Reshaping a nanobody interface against guanylate kinase

The target is guanylate kinase from Bacteroides thetaiotaomicron: MSTFSVFNFQFSIKQMTGKLIIFSAPSGSGKSTIINYLLTQNLNLAFSISATSRPPRGTEKHGVEYFFLTPEEFRCRIENNEFLEYEEVYKDRYYGTLKEQVEKQLEKGQNVVFDLDVVGGCNIKKYYGERALSIFVQPPSIEELRCRLTGRGTDEPEVIECRIAKAEYEMTFAPQFDRVIVNDDLEAAKAETLEVIKEFLNKE

The starting binder is a nanobody: QLQLVESGGGLVQAGGSMRLSCAASRNDGIFFGGWHRQAPGKQRELVAKILAGKPDYADSVKGRFTISRDNTKNTVYLQMNSLKVEDTAVYYCAAIIYGEDRIYWGQGTQVTVSS

Here is the predicted structure of the unmutated complex.
């Protein structure tokens, strides 16, 4: 087999459609650090590009940092069921994820990473089914989380109590996720998460 | 913005019962409902909470108090049975909205248990 024939055969092979990886975690669980590590691991991971109704800032460009829509266009696409998820954070200020954009990334063979709250994560998993892997990252205990938040020394006690209550609530969703990663030792959590994702991405 | 309005407080004899209500101005997004109390000269303490449908109680009231939530009325209740003089306090309703880093408080309702 000639080198040119091998190259042409490989070049003509249609790339497999990418898969989805969904992360949810209580604040202070180390999720961002784990995701950043995974992005360096040659897994063809990419975040989805969100849509927003705010205007571009500075040098931002449509289709790069965000898909910039008017509030009216955003509402129109909501009515047409074009979003996987969306939120109006205050009047006429929307953020969301377009179904079409995610499918384009998947068709290019990208594995799309979502960083969502627990309800959003469960909803996106339900929408995509076996095409998605949902991962919940949690601290070893609520007591350990409290120590981590208090040790930072930057938050008011009331804010810490809100975050603890939120974490307790979010942990009740852990059984609905495909995998739960307990981040006690960060390097072990990174390694475990990498193995879980490799296993999923190699499926079928 | 969320507003909380307590009702149901007042004077009751020891051994009696009382039901506190906390009406919320909205229902969506509330994941935490709770009751705190503050007796004269003491710090405010958590009495009962309900989170994801699961109630939890301070040891001092376990078995005597019951917290419940009626989402159709946007209301959290505290049923207080077998009341003791030491239950005398101002009772505050508390709620947390998912995605917000603040606790919403009612203005408080006085509960006085006489011997």
């Amino acid at each position: 087999m000639s080198t040119f024939s091998v190259f042409n055969f490989q070049f003509s092979i249609k790339q497999m459609t990418g898969k989805l990886i969904i992360f949810s975690a209580p604040s202070g669980s180390g999720k961002s650090t784990i995701i950043n590590y995974l992005l360096t691991q040659n897994l063809n991971l990419a975040f989805s590009i969100s849509a927003t109704s705010r205007p571009p800032r500075g040098t931002e460009k449509h289709g790069v940092e965000y898909f910039f829509l008017t509030p009216e266009e955003f509402r129109c696409r909501i009515e047409n069921n074009e979003f996987l998820e969306y939120e109006e954070v205050y009047k006429d200020r929307y953020y969301g994820t377009l179904k079409e954009q995610v499918e384009k990334q998947l068709e290019k063979g990208q594995n799309v990473v979502f960083d969502l709250d627990v309800v959003g994560g469960c909803n996106i998993k339900k929408y995509y089914g076996e095409r998605a892997l949902s991962i919940f990252v949690q601290p070893p205990s609520i007591e350990e989380l409290r120590c981590r938040l208090t040790g930072r020394g930057t938050d008011e006690p009331e804010v810490i109590e809100c975050r603890i209550a939120k974490a307790e609530y979010e942990m009740t969703f852990a059984p609905q996720f495909d995998r739960v990663i307990v981040n006690d030792d960060l390097e072990a959590a990174k390694a475990e998460t990498l193995e879980v994702i490799k296993e999923f991405l190699n499926k079928e | 913005q969320l507003q909380l309005v307590e009702s149901g407080g007042g004077l009751v004899q020891a051994g009696g019962s009382m039901r506190l209500s906390c009406a919320a101005s909205r229902n969506d997004g509330i994941f935490f409902g709770g009751w705190h109390r503050q007796a004269p000269g003491k710090q405010r303490e958590l009495v009962a909470k309900i989170l994801a449908g699961k109630p939890d109680y301070a040891d001092s009231v376990k078995g005597r108090f019951t917290i419940s939530r009626d989402n159709t009325k946007n209301t959290v209740y505290l049923q207080m049975n077998s009341l003791k003089v030491e239950d005398t306090a101002v009772y505050y309703c508390a709620a947390i909205i998912y995605g917000e880093d603040r606790i919403y408080w009612g203005q408080g309702t006085q509960v006085t248990v006489s011997s």

The site has two parts. One is a helix carrying target residues E158, V159, C162, R163, A165, K166, E168, Y169 and E170, a mix of charges and nonpolar surface. Beside it lies a patch formed by E87 to K91 and D117 to V119. The starting nanobody meets the helix with all three binding loops, CDR1, CDR2 and CDR3. Numbering runs sequentially along each chain and follows no antibody scheme.

All structures and binding effects here come from computer predictions, with nothing measured. Each variant is compared with the parent, the best design so far, and its substitutions carry forward only if it becomes the new parent.

What does F31->I/I103->F do? Binder F31, in CDR1, rests on target A165, K166 and Y169. Binder I103, in CDR3, touches target E158 and C162 and makes a backbone hydrogen bond to E158.

Result: The modelled interaction gets weaker. I31 no longer reaches target A165, and F103 adds contact with target E161 but loses the hydrogen bond. The ring may displace the backbone, though either substitution could contribute.

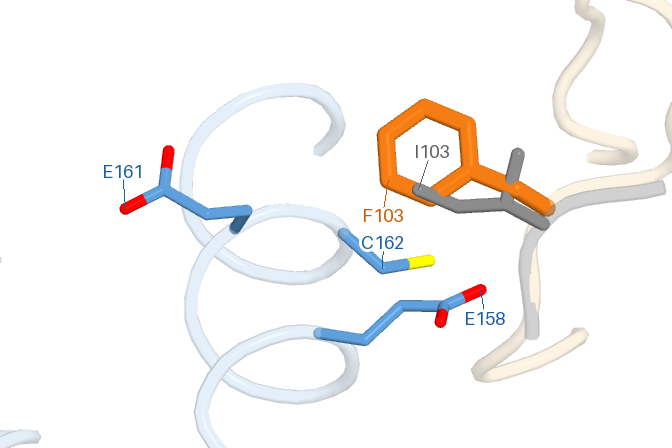
Binder I103->F beside target E158, E161 and C162, with the old side chain gray, the new one orange and target residues blue. Each close-up shows one of several predicted models, with close polar atoms joined by dashes; only those that persist from model to model count as bonds in the text.

How does G29->R/F31->I fare? Binder G29, in CDR1, has no consistent target contact, while F31 lies against the helix.

Result: The pair is predicted to be tolerated, and the parent stays. R29 forms a salt bridge with target D117, and I31 keeps the phenylalanine's partners. However, binder K49 loses its salt bridge to target E168, and CDR2 leaves target Y169, so gains and losses may cancel.

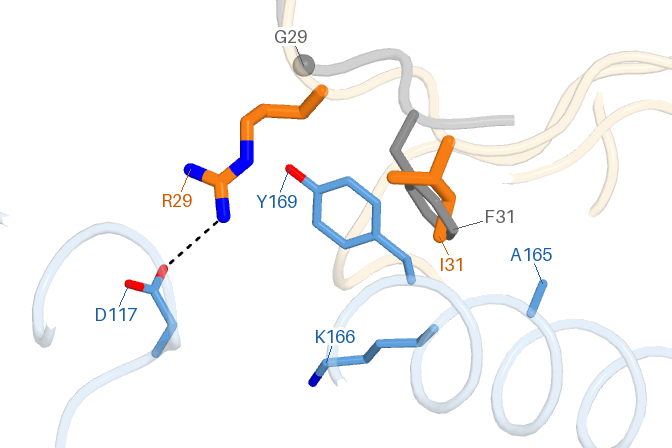
Binder G29->R/F31->I with target D117, A165, K166 and Y169.

What about F32->Y/D101->M? Binder F32, in CDR1, only grazes target A165. Binder D101, in CDR3, touches target V159 and forms a salt bridge with R163.

Result: Predicted binding is essentially unchanged. Y32 settles against A165, while M101 trades the aspartate's contacts for target C162. The salt bridge appears dispensable here, perhaps because nonpolar contact compensates.

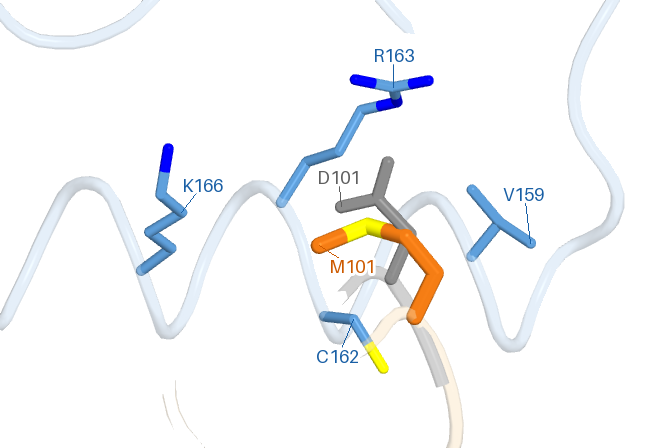
Binder D101->M with target V159, C162, R163 and K166.

What happens with F32->I/E100->L/I103->R? Binder F32 and E100 brush target A165 and C162 respectively, and I103 sits against E158 and C162.

Result: The modelled interaction gets much weaker, with no reliable binding arrangement. A long, charged arginine may suit the isoleucine's spot poorly, but the three effects cannot be separated.

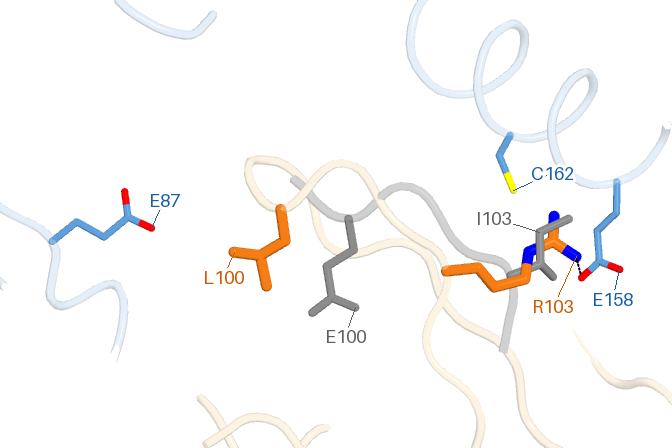
Binder E100->L/I103->R with target E87, E158 and C162.

How does D28->L/F31->I compare? Binder D28, in CDR1, has no stable partner on the target, whereas F31 covers A165, K166 and Y169.

Result: This is predicted to be severely damaging, and the nanobody cannot be placed with confidence. Since I31 is tolerated alongside R29, suspicion falls on L28 or the combination, but no contacts explain it.

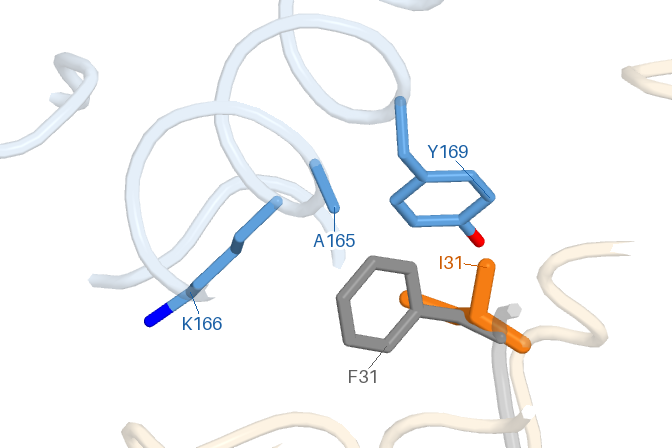
Binder F31->I with target A165, K166 and Y169.

What follows from L51->Y/D101->I? Binder L51, in CDR2, nestles among target A165, E168 and Y169, while D101 meets V159 and R163.

Result: Predicted binding falls sharply, leaving the orientation uncertain. Tyrosine may be too long or polar for the leucine's place, although this variant does not test it alone.

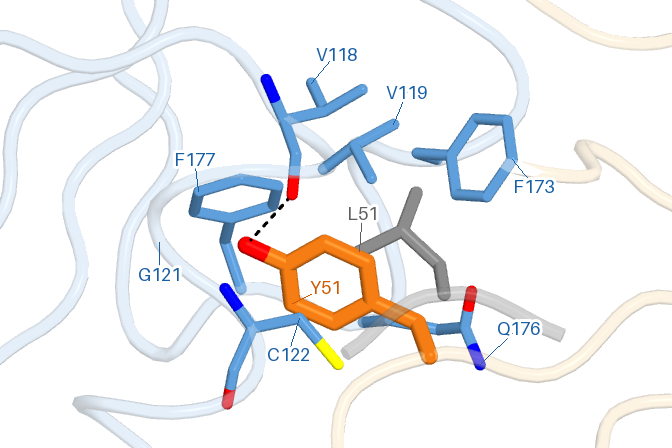
Binder L51->Y, with the parent laid onto the variant's pose, near target V118, V119, C122 and F173.

What does G29->R/G99->W/I103->L do? Neither binder glycine, G29 in CDR1 or G99 in CDR3, engages the target steadily. I103 has its backbone hydrogen bond to target E158 and also touches C162.

Result: The modelled interaction gets weaker. The nanobody shifts, with W99 reaching target E87, V89 and D117 and R29 only skimming that patch. L103 loses the hydrogen bond and C162, and binder F31, K49 and L51 also give up helix contacts. The new contacts seem to come at the helix's expense.

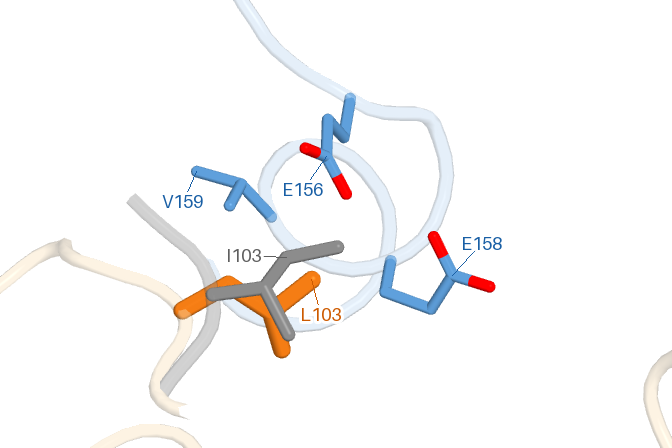
Binder I103->L, with the parent laid onto the variant's pose, near target E156, E158 and V159.

What about two tyrosines, F31->Y/D101->Y? Binder F31 contacts target A165, K166 and Y169, and D101 pairs its charge with R163.

Result: The pair is predicted to be highly damaging. Y31 keeps those neighbours and adds a hydrogen bond to the K166 backbone, while Y101 lies against V159 and R163 without a salt bridge. Binder D28 also comes near the like-charged target E88. That repulsion may matter, but the contacts hardly explain so large a drop.

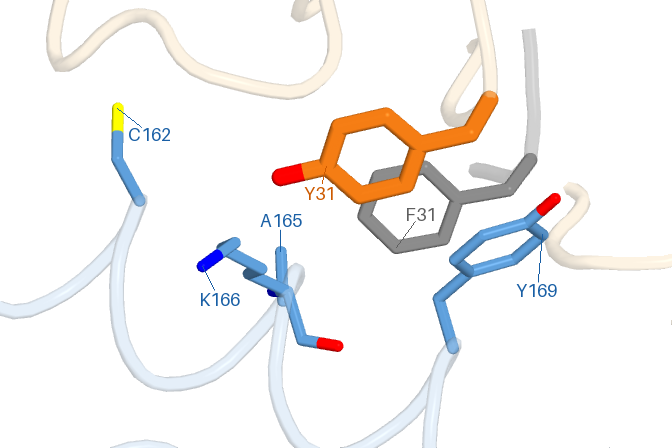
Binder F31->Y with target C162, A165, K166 and Y169.

How does G29->R/F31->I/I103->L fare? Binder G29 has no steady partner, F31 lies by target Y169, and I103 meets E158 and C162.

Result: A weaker interaction is predicted. R29 hydrogen-bonds to Y169, but the pose moves, L103 lacks the backbone bond to E158, and binder Y98 loses its hydrogen bond to target E170. Only L103 separates this from the tolerated G29->R/F31->I, suggesting that isoleucine's shape seats CDR3 better in this setting.

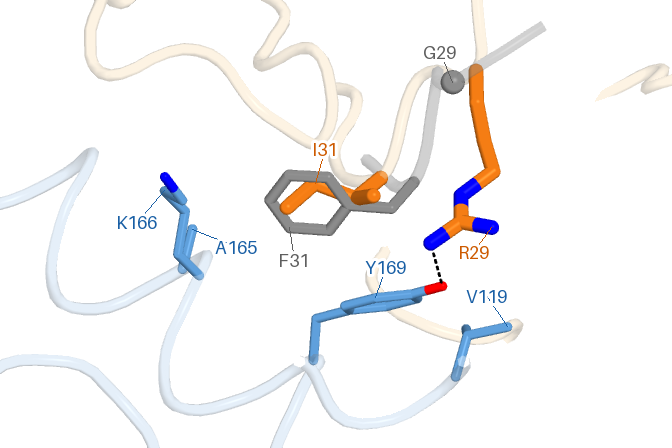
Binder G29->R/F31->I with target V119, A165, K166 and Y169.

What happens with G29->R/F31->I/G99->W? The two binder glycines make no lasting contact, and F31 rests on target A165, K166 and Y169.

Result: The modelled interaction gets stronger, and this becomes the parent. R29 forms salt bridges with target E87 and D117, touches V119 and hydrogen-bonds to Y169. W99 covers target E87, V89 and D117, I31 retains K166 and Y169, and CDR3 gains polar contacts with K166. Comparison with G29->R/F31->I isolates W99 as the difference in this background. Its broad ring probably helps extend the interface onto the second patch while the helix stays engaged.

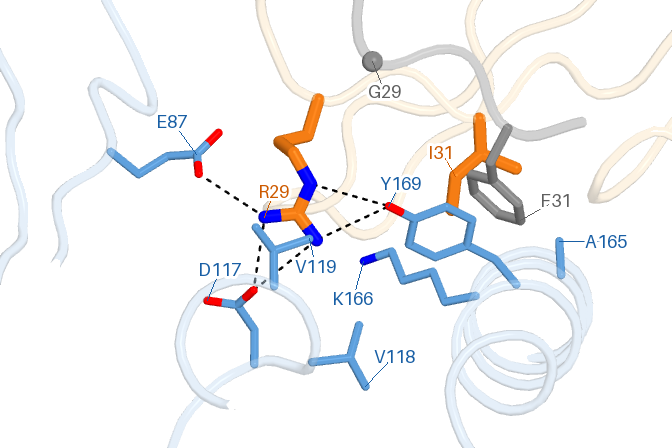
Binder G29->R/F31->I with target E87, D117, V119, K166 and Y169.

What does L51->F/R102->Q do to this parent? Binder L51 now leans on target E168, and R102, in CDR3, just brushes E158 and C162.

Result: The substitutions are predicted to be tolerated, without a gain. F51 adds target Y169 and Q102 remains peripheral, while small contacts come and go elsewhere. Position 51 apparently has room for a nonpolar ring.

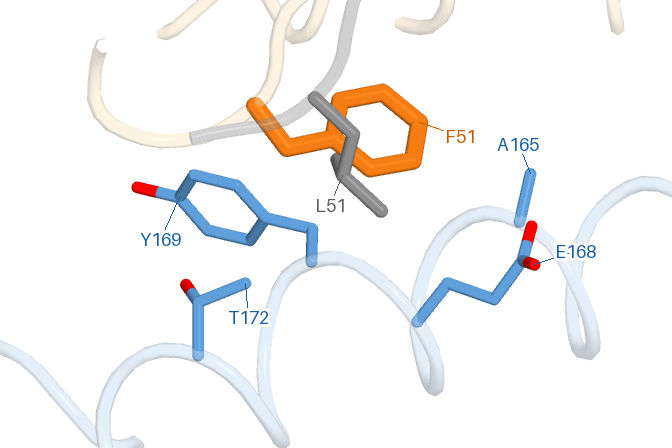
Binder L51->F with target A165, E168, Y169 and T172.

What about F32->Q/D101->I? Binder F32 has no steady contact in this parent, while D101 touches target V159 and forms salt bridges with R163 and K166.

Result: The pair is predicted to be slightly advantageous and carries forward into a new parent. Q32 grazes target A165, I101 keeps V159 without the salt bridges, and binder I96 gains A165. Isoleucine is a reasonable neighbour for valine, but the contacts do not clearly explain the small gain or assign it to either substitution.

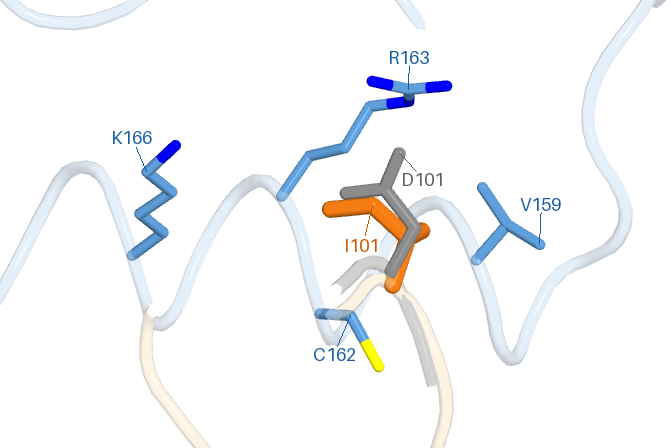
Binder D101->I with target V159, C162, R163 and K166.

How does I101->D/I103->L compare? Binder I101 touches target V159, and I103 holds E158 through packing and its backbone hydrogen bond.

Result: The modelled interaction stays about level. D101 recovers the salt bridge to target R163, and this time L103 keeps the hydrogen bond. Leucine seems acceptable when that backbone contact survives.

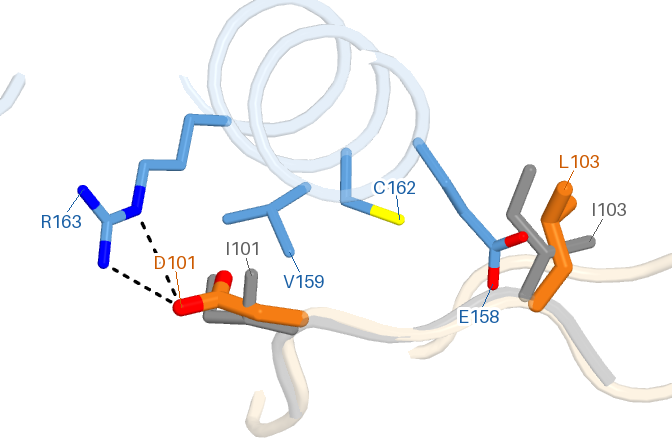
Binder I101->D/I103->L with target E158, V159, C162 and R163.

What follows from K49->H/I103->D? Binder K49, in CDR2, now only skims target E161, while I103 sits against E158.

Result: The modelled interaction gets far weaker, and no dependable pose emerges. An aspartate beside E158 would plausibly be repelled, though H49 may share responsibility.

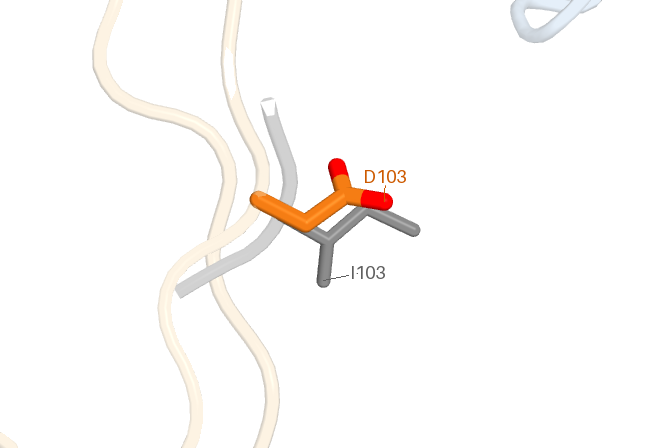
Binder I103->D, with the parent laid onto the variant's pose.

What does R29->F/W99->H do? Binder R29 forms salt bridges with target E87 and D117 and touches V119 and Y169. W99 covers E87, V89 and D117 and hydrogen-bonds to E87.

Result: Predicted binding hardly changes, so the parent stays. F29 keeps only Y169, and H99 has no steady partner. The contacts do not explain why these losses cost so little, and they caution against treating R29 or W99 as essential.

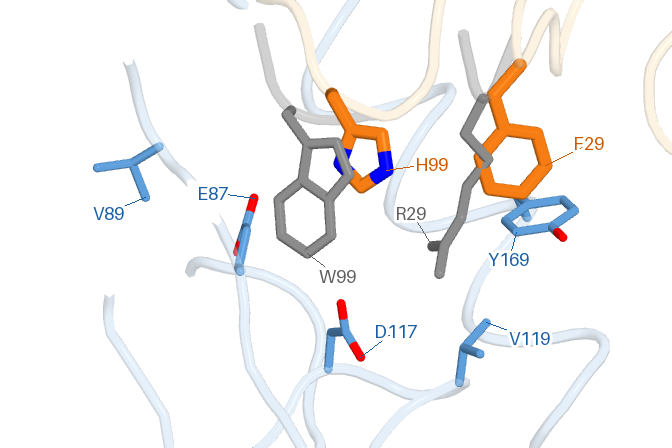
Binder R29->F/W99->H with target E87, V89, D117, V119 and Y169.

How does K49->Y/L51->M/R102->Y fare? Binder L51 contacts target A165, E168 and Y169. K49 lightly touches E161, as R102 does E158 and C162.

Result: The combination is predicted to be very damaging, with no trustworthy placement of the nanobody. Two new rings at the rim might crowd the interface, but the cause remains unresolved.

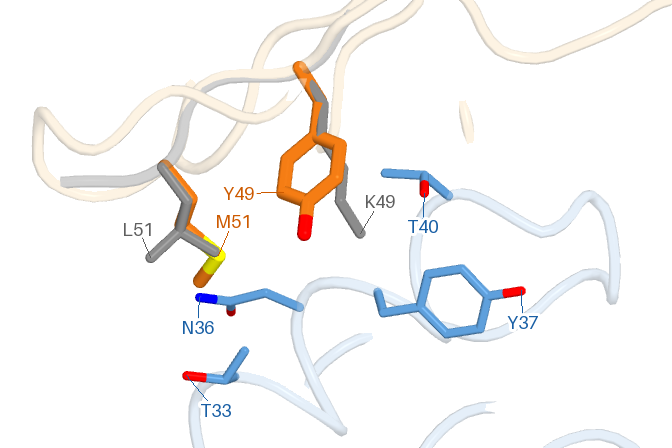
Binder K49->Y/L51->M, with the parent laid onto the variant's pose, near target T33, N36, Y37 and T40.

What happens with I31->Y/I103->H? Binder I31 lies against target A165, K166 and Y169, and I103 against E158.

Result: A much weaker interaction is predicted, and the pose is uncertain. Both substitutions put polar rings where aliphatic side chains meet the helix. This echoes the earlier variants containing Y31 or F103, although none isolates those residues.

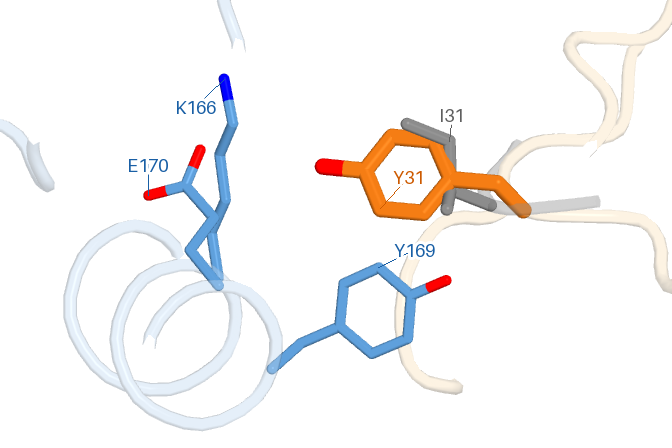
Binder I31->Y, with the parent laid onto the variant's pose, near target K166, Y169 and E170.

What about Q32->R/I101->D? Binder Q32 makes glancing contact with target A165, and I101 touches V159.

Result: The pair is predicted to be tolerated and is not kept. R32 forms a salt bridge with target E161 and D101 with R163, while binder Y98 and W99 lose target D117. Surface salt bridges may bring little net benefit because their charges are already well served by water.

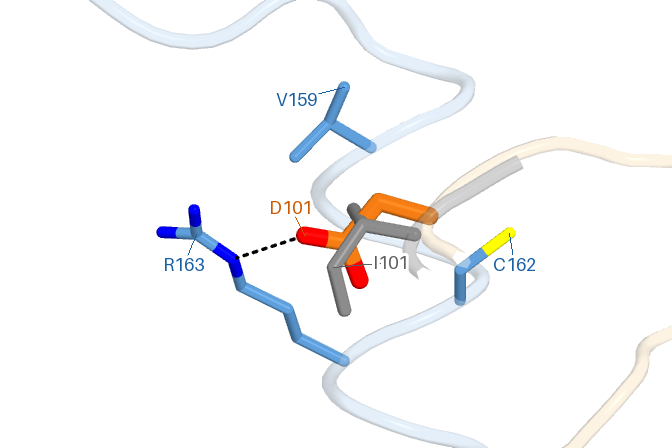
Binder I101->D with target V159, C162 and R163.

What does D28->F/I101->D do? Binder D28 has no consistent target contact, and I101 rests on V159.

Result: The modelled interaction gets stronger, making this the new parent. F28 lies against target Y90, and D101 touches V159 and restores the R163 salt bridge. Since I101->D brings no gain in two other pairings, the aromatic contact of F28 is the likelier cause, though it is not tested alone.

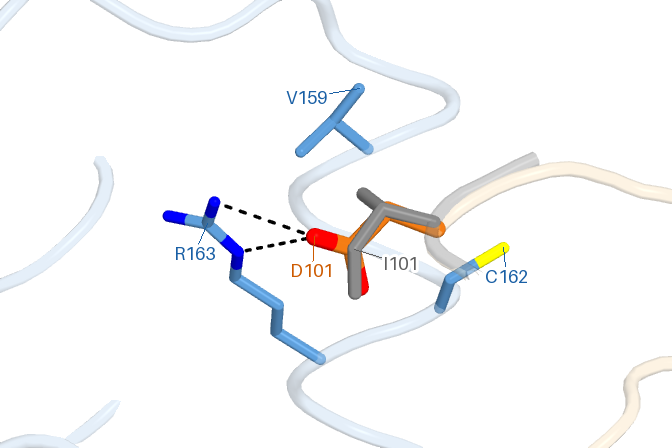
Binder I101->D beside target V159, C162 and R163.

The best design overall carries D28->F/G29->R/F31->I/F32->Q/G99->W. Its modelled interaction is far stronger than that of the start, and its interface is predicted with confidence.

Its sequence is: QLQLVESGGGLVQAGGSMRLSCAASRNFRIIQGGWHRQAPGKQRELVAKILAGKPDYADSVKGRFTISRDNTKNTVYLQMNSLKVEDTAVYYCAAIIYWEDRIYWGQGTQVTVSS

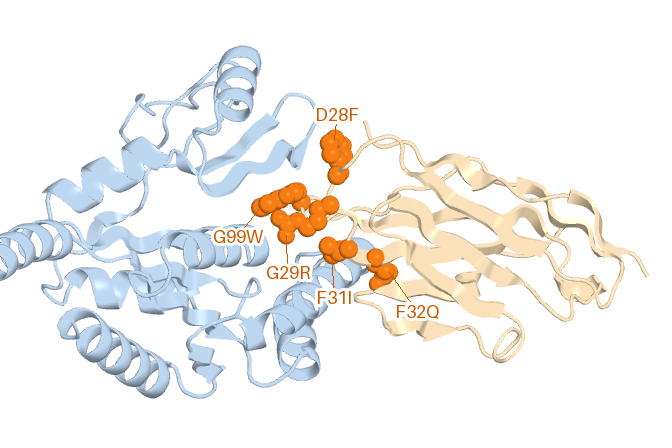
The whole final complex, with the target pale blue, the binder pale orange and side chains that differ from the start shown as orange spheres.

The predictions favor a binder that holds the helix while reaching the neighbouring patch. Along the helix, nonpolar side chains provide much of the contact: binder I31 and L51 around target A165 and Y169, I96 on C162, and I103 on E158 with its backbone hydrogen bond intact. Binder Y98 adds a ring against target K166 and Y169 and a hydrogen bond to E170. Position 101 is more permissive, accepting aspartate opposite target R163 or, in some combinations, isoleucine or methionine.

On the second patch, the predictions favor aromatic binder residues, F28 against target Y90 and W99 over E87, V89 and D117, together with a positive R29 facing the acidic E87 and D117. These preferences depend on context: R29 and W99 can be replaced together at little predicted cost, and they do not rescue a variant that loses helix contacts.

The choices to avoid, all inferred from combined substitutions, are charged or aromatic residues at binder position 103, tyrosine at 31 or 51, rings at 49 and leucine at 28. Above all, the predictions favor adding contacts on the second patch in ways that leave the nanobody seated on the helix.